Designing a nanobody against a Hyalangium thioredoxin family protein

The chemical problem at this site is how to cover a surface that mixes an exposed tryptophan, a cysteine and several prolines with charged side chains and stretches of open backbone. A binder has to bury the nonpolar parts without leaving the polar groups short of partners. The target was a thioredoxin family protein from Hyalangium, and the binder was a 126-residue nanobody. All structures and binding outcomes here were computed, and none were measured.

Target: MSGKPQEVNGEALARAVASSPVPVLVDLWAPWCAPCRAATPVVEAVGKAQAGRLLVLKLNTDEHPQAASALGVRGIPTFVVYAQGREVARRSGLMPRAEMERWVMEAQGGSAGMRT

Starting nanobody: QVQLVESGGGSVQAGGSLRLSCAASGNTSSIHAMGWFRQAPGKEREGVAALLRDSGRTYYADSVKGRFTVSLDNAKNTVYLQMNSLKPEDTALYYCAALALRYDSSTGSPYSEYYWGQGTQVTVSA

Predicted starting complex, target first:
Amino acid sequence: MSGKPQEVNGEALARAVASSPVPVLVDLWAPWCAPCRAATPVVEAVGKAQAGRLLVLKLNTDEHPQAASALGVRGIPTFVVYAQGREVARRSGLMPRAEMERWVMEAQGGSAGMRT
Amino acid sequence: QVQLVESGGGSVQAGGSLRLSCAASGNTSSIHAMGWFRQAPGKEREGVAALLRDSGRTYYADSVKGRFTVSLDNAKNTVYLQMNSLKPEDTALYYCAALALRYDSSTGSPYSEYYWGQGTQVTVSA
Repeated sequence: MSGKPQEVNGEALARAVASSPVPVLVDLWAPWCAPCRAATPVVEAVGKAQAGRLLVLKLNTDEHPQAASALGVRGIPTFVVYAQGREVARRSGLMPRAEMERWVMEAQGGSAGMRT
Repeated sequence: QVQLVESGGGSVQAGGSLRLSCAASGNTSSIHAMGWFRQAPGKEREGVAALLRDSGRTYYADSVKGRFTVSLDNAKNTVYLQMNSLKPEDTALYYCAALALRYDSSTGSPYSEYYWGQGTQVTVSA
């Protein structure tokens, strides 16, 4: 509805991915991580621009270390896109808003060849 | 690679003080933040305090604000946690942590990797 990022634990993340009628963007982050903090307004802007068409979740890797390990997170921020219950894209590191918008759109199958 | 070694743990009575130290070695120039986490028996690890290297900005868990102070000696690559007015609920294994800045080789995107110490026990008796 609002496209606002929602804080989740590992169980809530798994449920959302399995049941979401729209693609899911997950931001795996920590509050003291400088590039993660820089990414927060970018993720918020992407979610707002795609309200109703994209579910945006945040998982704090310091608060949920087992979930982070199960997802294979090596570095933060890590962004994961799920569609129809499956991971379709993953990328680590801060990116500009326009780049994230393109990346998320391509992960949903919007533009061929941009991310290969 | 970064190695972290904690020291300064021990047992104290409630109301007492302890000072933890954590020395970083190896590729310390990549470290942009250092901090402290703790894990009590049967609980998940939680953040306690952290300090950003370049700005000196600090972060504290609500449960320790006003009692704990994190500080950094850049010349020694050593982070400290001064723990005052200790309570039994502060009993935990305390871990030093560092975030090291990296850049993705294909995209150039900046991200951080965690490094952890082995932990030092703090026990606060009533």

Numbering runs sequentially along each chain and follows no antibody scheme. In the starting model, residues from all three CDRs and the framework met the target, with several gathered around its W32. CDR3 also ran past the target's R74 to I76 and R91 to L94. Each design was made from the running best and compared with it.

Design 1. The change H32F was made in the binder's CDR1, and the predicted outcome for binding was a large decline. The histidine had rested against the target's C33 and A34. With phenylalanine, the complex could not be modelled with confidence, so there were no new contacts to interpret. A somewhat larger, wholly nonpolar ring may have fitted poorly here.

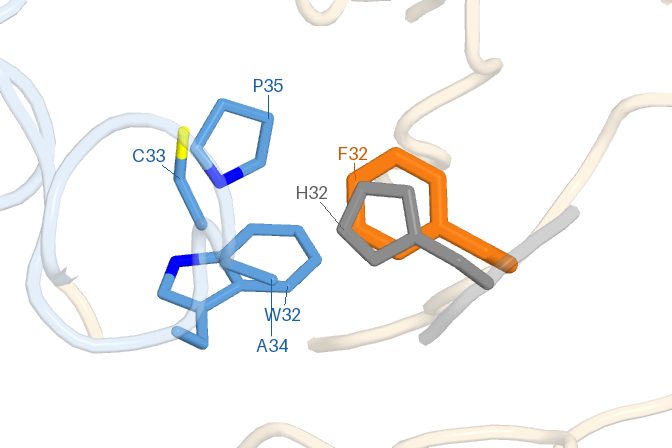
H32F beside target W32, C33, A34 and P35, with the old side chain in gray, the new one in orange and target residues in blue. These views use one predicted model apiece and draw its polar contacts as dashes; the description keeps to bonds found in a majority of the models.

Design 2. The model suggested that H32G, at the same position, left recognition of the target about the same. Glycine gave up the contacts with target C33 and A34 and made no lasting ones of its own. The histidine's packing therefore seemed to contribute little, and the trouble with phenylalanine probably lay in what it added. The running best kept H32.

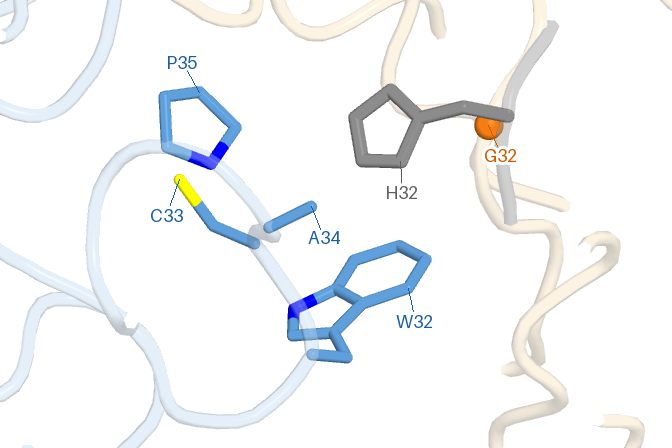
H32G with target W32, C33, A34 and P35.

Design 3. Consider S29F, also in CDR1. Relative to the running best, predicted affinity was raised. Neither serine nor phenylalanine made a consistent contact with the target. Elsewhere, the binder's framework E44 came to lie against target P65, and its Y114 gained a hydrogen bond to target W32. An indirect effect on loop shape or docking angle was possible, but the contacts did not establish a cause. S29F was carried forward.

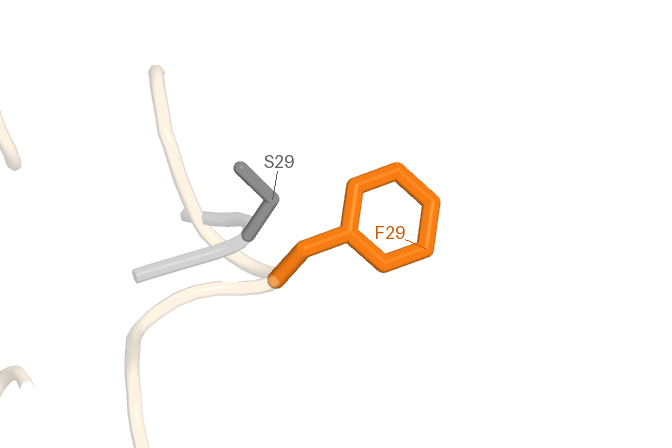
S29F, with no target residue close enough to be drawn.

Design 4. With Y59F in CDR2, the computed outcome was essentially no change in binding. Tyrosine had packed against target W32, and phenylalanine touched both W32 and P31. The binder's R57 also sat near target R37, an unfavorable pairing of positive charges. The tyrosine hydroxyl appeared dispensable, but removing it brought no net benefit, so Y59 stayed.

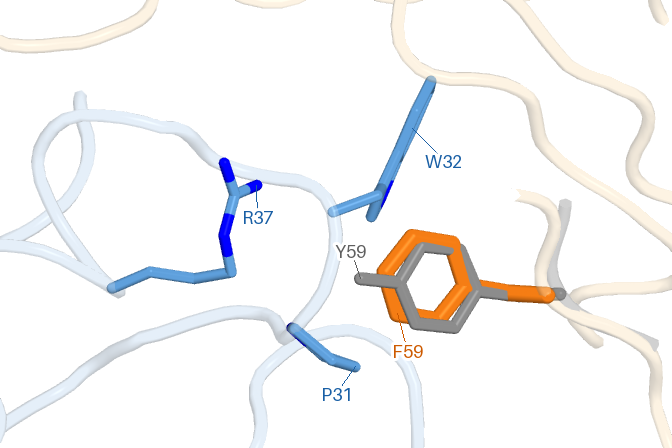
Y59F with target P31, W32 and R37.

Design 5. The model suggested that T107K, in CDR3, greatly hindered recognition. Lysine lay against target R91, as threonine had, but brought a positive charge up to the arginine. The binder's S109 lost its hydrogen bond to R91 and its E44 left target P65, while its Y114 gained a hydrogen bond to target T61. Charge repulsion and the disturbed serine bond were plausible causes.

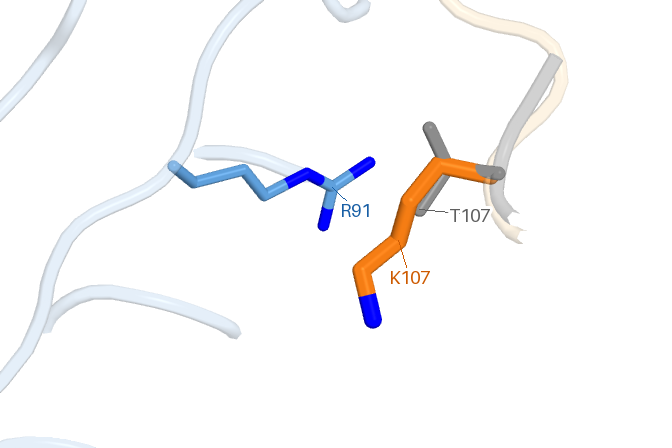
T107K with target R91.

Design 6. Next came S109T, in CDR3, which lowered predicted affinity. Serine had hydrogen-bonded to target R91 and the backbone of L94 while touching G93. Threonine lost both bonds, bonding instead to the backbone of S92 and packing against G93 and L94. The binder's Y114 also switched a hydrogen bond from target W32 to T61, and its E44 left target P65. Although threonine kept a hydroxyl, its extra methyl probably turned that group away from its original partners.

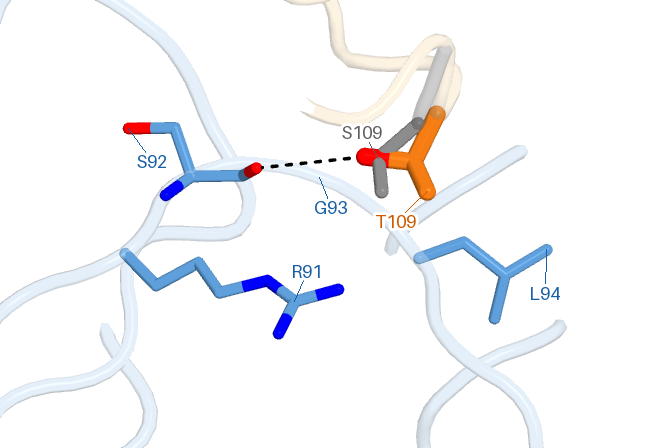
S109T with target R91, S92, G93 and L94.

Design 7. The change Y111T was made in CDR3, and the predicted outcome was a steep decline. Tyrosine had lain over target G75, whereas threonine touched S92 and G93, and the binder's neighboring S112 picked up a contact with target P35. Glycine leaves the backbone open for a flat ring to lie on. A short, branched side chain probably could not replace that cover, and the new contacts did not compensate.

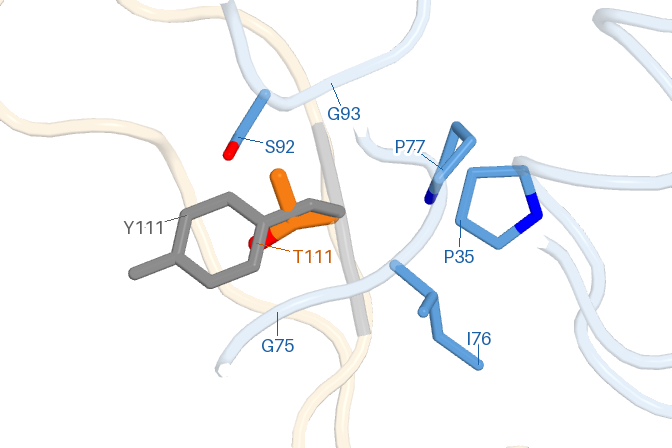
Y111T with target P35, G75, I76, P77, S92 and G93.

Design 8. The model suggested that Y114K, further along CDR3, enhanced recognition. Tyrosine had hydrogen-bonded to target W32 and D62 and packed against W32 and I76. Lysine traded all of this for a salt bridge with D62. Elsewhere, the binder's Y59 gained a hydrogen bond to target R37, its R57 came near that same arginine, and its E44 lost contact with target P65 and Q66. Pairing the aspartate with an opposite charge apparently outweighed the losses, and Y114K was carried forward.

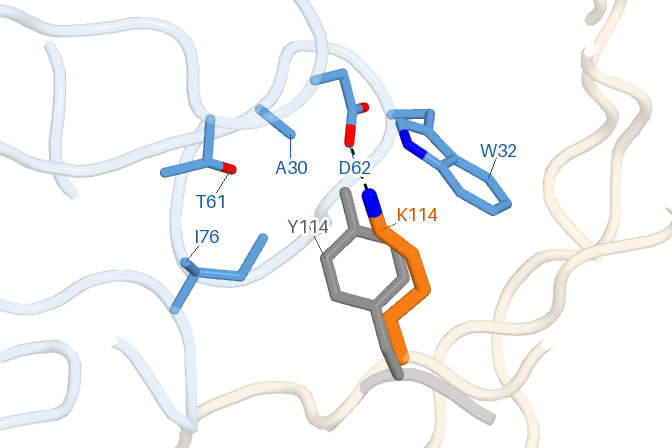
Y114K with target A30, W32, T61, D62 and I76.

Design 9. Consider H32Y, back in CDR1. Against the running best, computed affinity was lowered. Where histidine had touched target C33 and A34, tyrosine touched A34 and hydrogen-bonded to its backbone. The binder's K114 gained a hydrogen bond to target T61, but its Y59 lost target W32 and R37, and its L101 lost target P35. Taken with the phenylalanine and glycine results, this suggested that rings larger than histidine disturbed the fit.

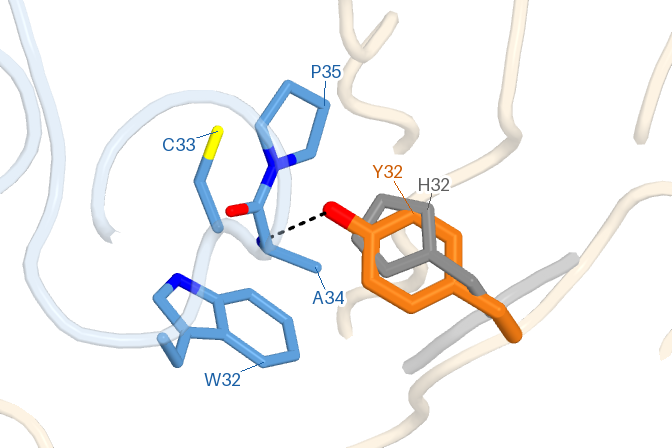
H32Y with target W32, C33, A34 and P35.

Design 10. With S112W in CDR3, the predicted outcome was a severe decline. Serine had made a backbone-to-backbone hydrogen bond with target I76, and the tryptophan variant gave no reliable model of the complex. Such a bond needs no particular side chain, but it does need the two chains to approach closely. The bulky indole probably prevented that.

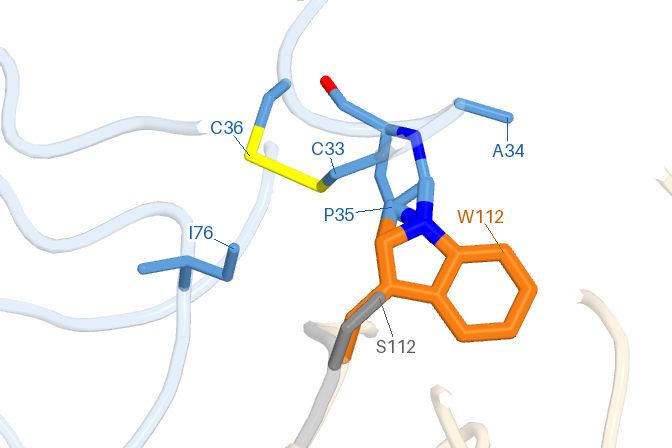
S112W with target C33, A34, P35, C36 and I76.

Design 11. The model suggested that D104E, in CDR3, had no real effect on recognition. Aspartate only grazed target S92, and glutamate did the same, although the binder's Y59 gained a contact with target P31. Lengthening an acid by one carbon at the rim of the interface kept its charge and found it no new partner. D104 stayed.

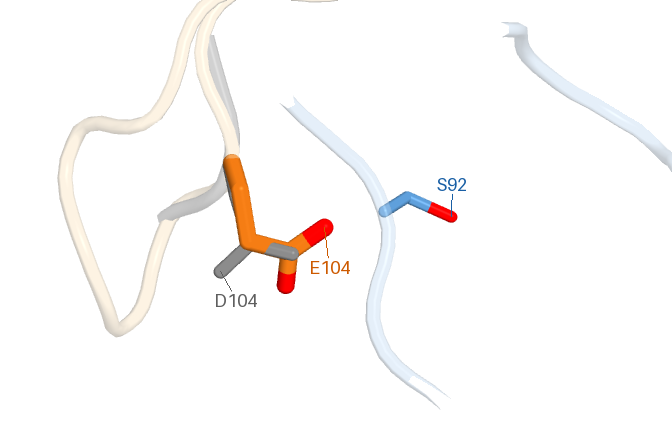
D104E with target S92.

Design 12. Back in CDR2, Y59S neither raised nor lowered predicted affinity appreciably. Tyrosine had been packing against target W32 and hydrogen-bonding to R37, while serine kept no regular contact. Since both phenylalanine and serine were tolerated, this position seemed to contribute less than its contacts implied. The running best again kept Y59.

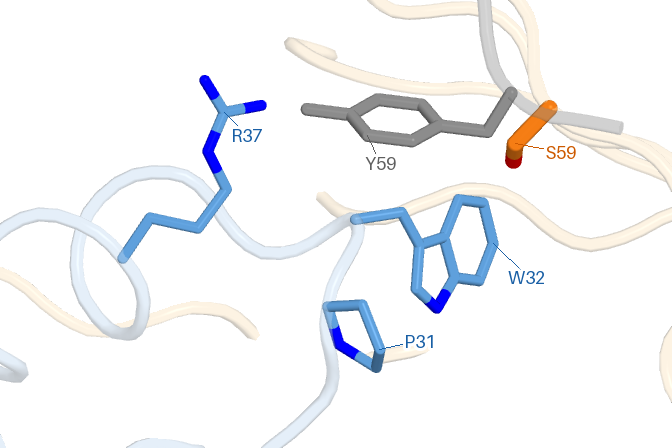
Y59S with target P31, W32 and R37.

Design 13. The change L52D was made in CDR2, and the predicted outcome was an improvement. Leucine had been touching target W32, whereas aspartate formed a salt bridge with target R37. The binder's E44 also regained target Q66, and its Y59 touched target P31. With the binder's R57 close to R37, an acid here may have both paired with the target arginine and eased the repulsion. L52D was carried forward.

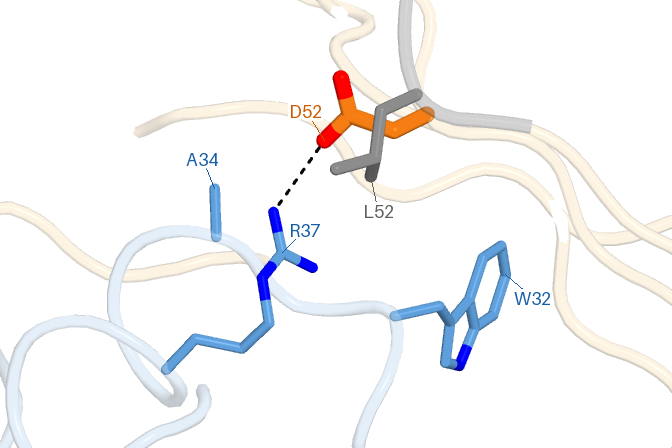
L52D with target W32, A34 and R37.

Design 14. The model suggested that P110F, in CDR3, strongly hindered recognition. Proline had packed against target L94 and shared a backbone hydrogen bond with it. Phenylalanine kept the bond but lost the packing, despite being larger. Proline's compact ring probably suited the leucine better, and its restricted backbone may also have held the loop in shape.

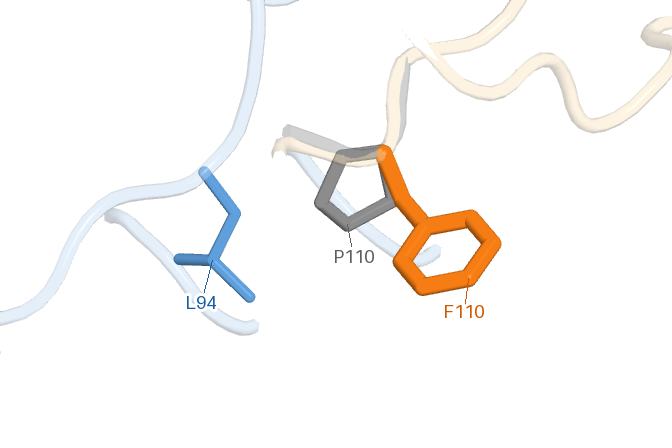
P110F with target L94.

Design 15. Consider L99Y, near the start of CDR3. Relative to the running best, predicted affinity fell sharply. Tyrosine kept leucine's contacts with target W32 and C33 and added a hydrogen bond to D62. However, the binder's A33 lost target W32 and its Y59 lost target P31, while its R57 moved away from target R37. The larger ring seemed to unsettle the packing around the tryptophan, at a cost the new bond did not repay.

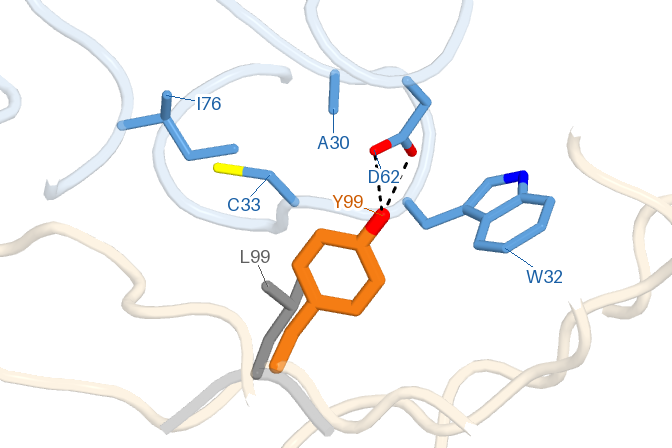
L99Y with target A30, W32, C33, D62 and I76.

Design 16. With L99N at the same position, the computed outcome was a large decline. Leucine had sat against target W32 and C33, and no trustworthy arrangement of the complex emerged with asparagine. An amide is close to leucine in size but a poor match for a nonpolar patch. Together with the tyrosine result, this suggested that the position needed both moderate size and hydrophobicity.

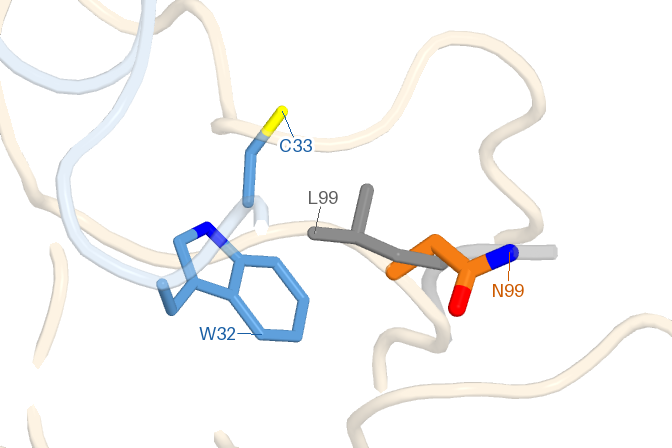
L99N, laid onto the earlier design's pose, with target W32 and C33.

The overall best was design 13, which carried S29F/L52D/Y114K. It had a confidently modelled interface and was predicted to bind far better than the starting nanobody.

Final nanobody: QVQLVESGGGSVQAGGSLRLSCAASGNTFSIHAMGWFRQAPGKEREGVAALDRDSGRTYYADSVKGRFTVSLDNAKNTVYLQMNSLKPEDTALYYCAALALRYDSSTGSPYSEKYWGQGTQVTVSA

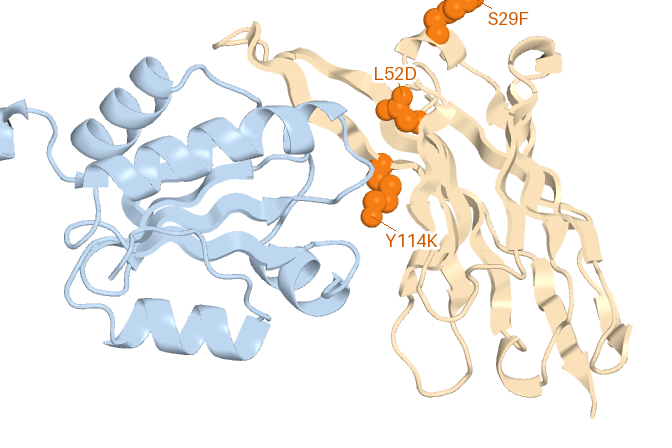
The whole final complex, with the target in pale blue, the binder in pale orange and the side chains that differ from the start as orange spheres.

For this target, the predictions favored a snug nonpolar seat for its W32 and C33, with leucine at binder position 99. The binder's A33, F37, A50 and A97 also lined the tryptophan, though they were never varied. Around that seat, the models preferred complementary charges: an acid at binder position 52 for target R37 and a lysine at 114 for target D62. Phenylalanine at binder position 29 was also favored, for reasons the contacts left unclear.

Along CDR3, the predictions favored keeping the binder's T107 against target R91, S109 for its bonds to R91 and L94, P110 against L94, Y111 over G75, and a small S112 beside the backbone of I76. Binder positions 59 and 104 tolerated the changes tried, and position 32 accepted glycine. The things to avoid, going by these models, were a positive charge beside target R91, larger rings at binder positions 32, 99, 110 and 112, a polar amide at 99, branching at 109, and loss of the ring at 111.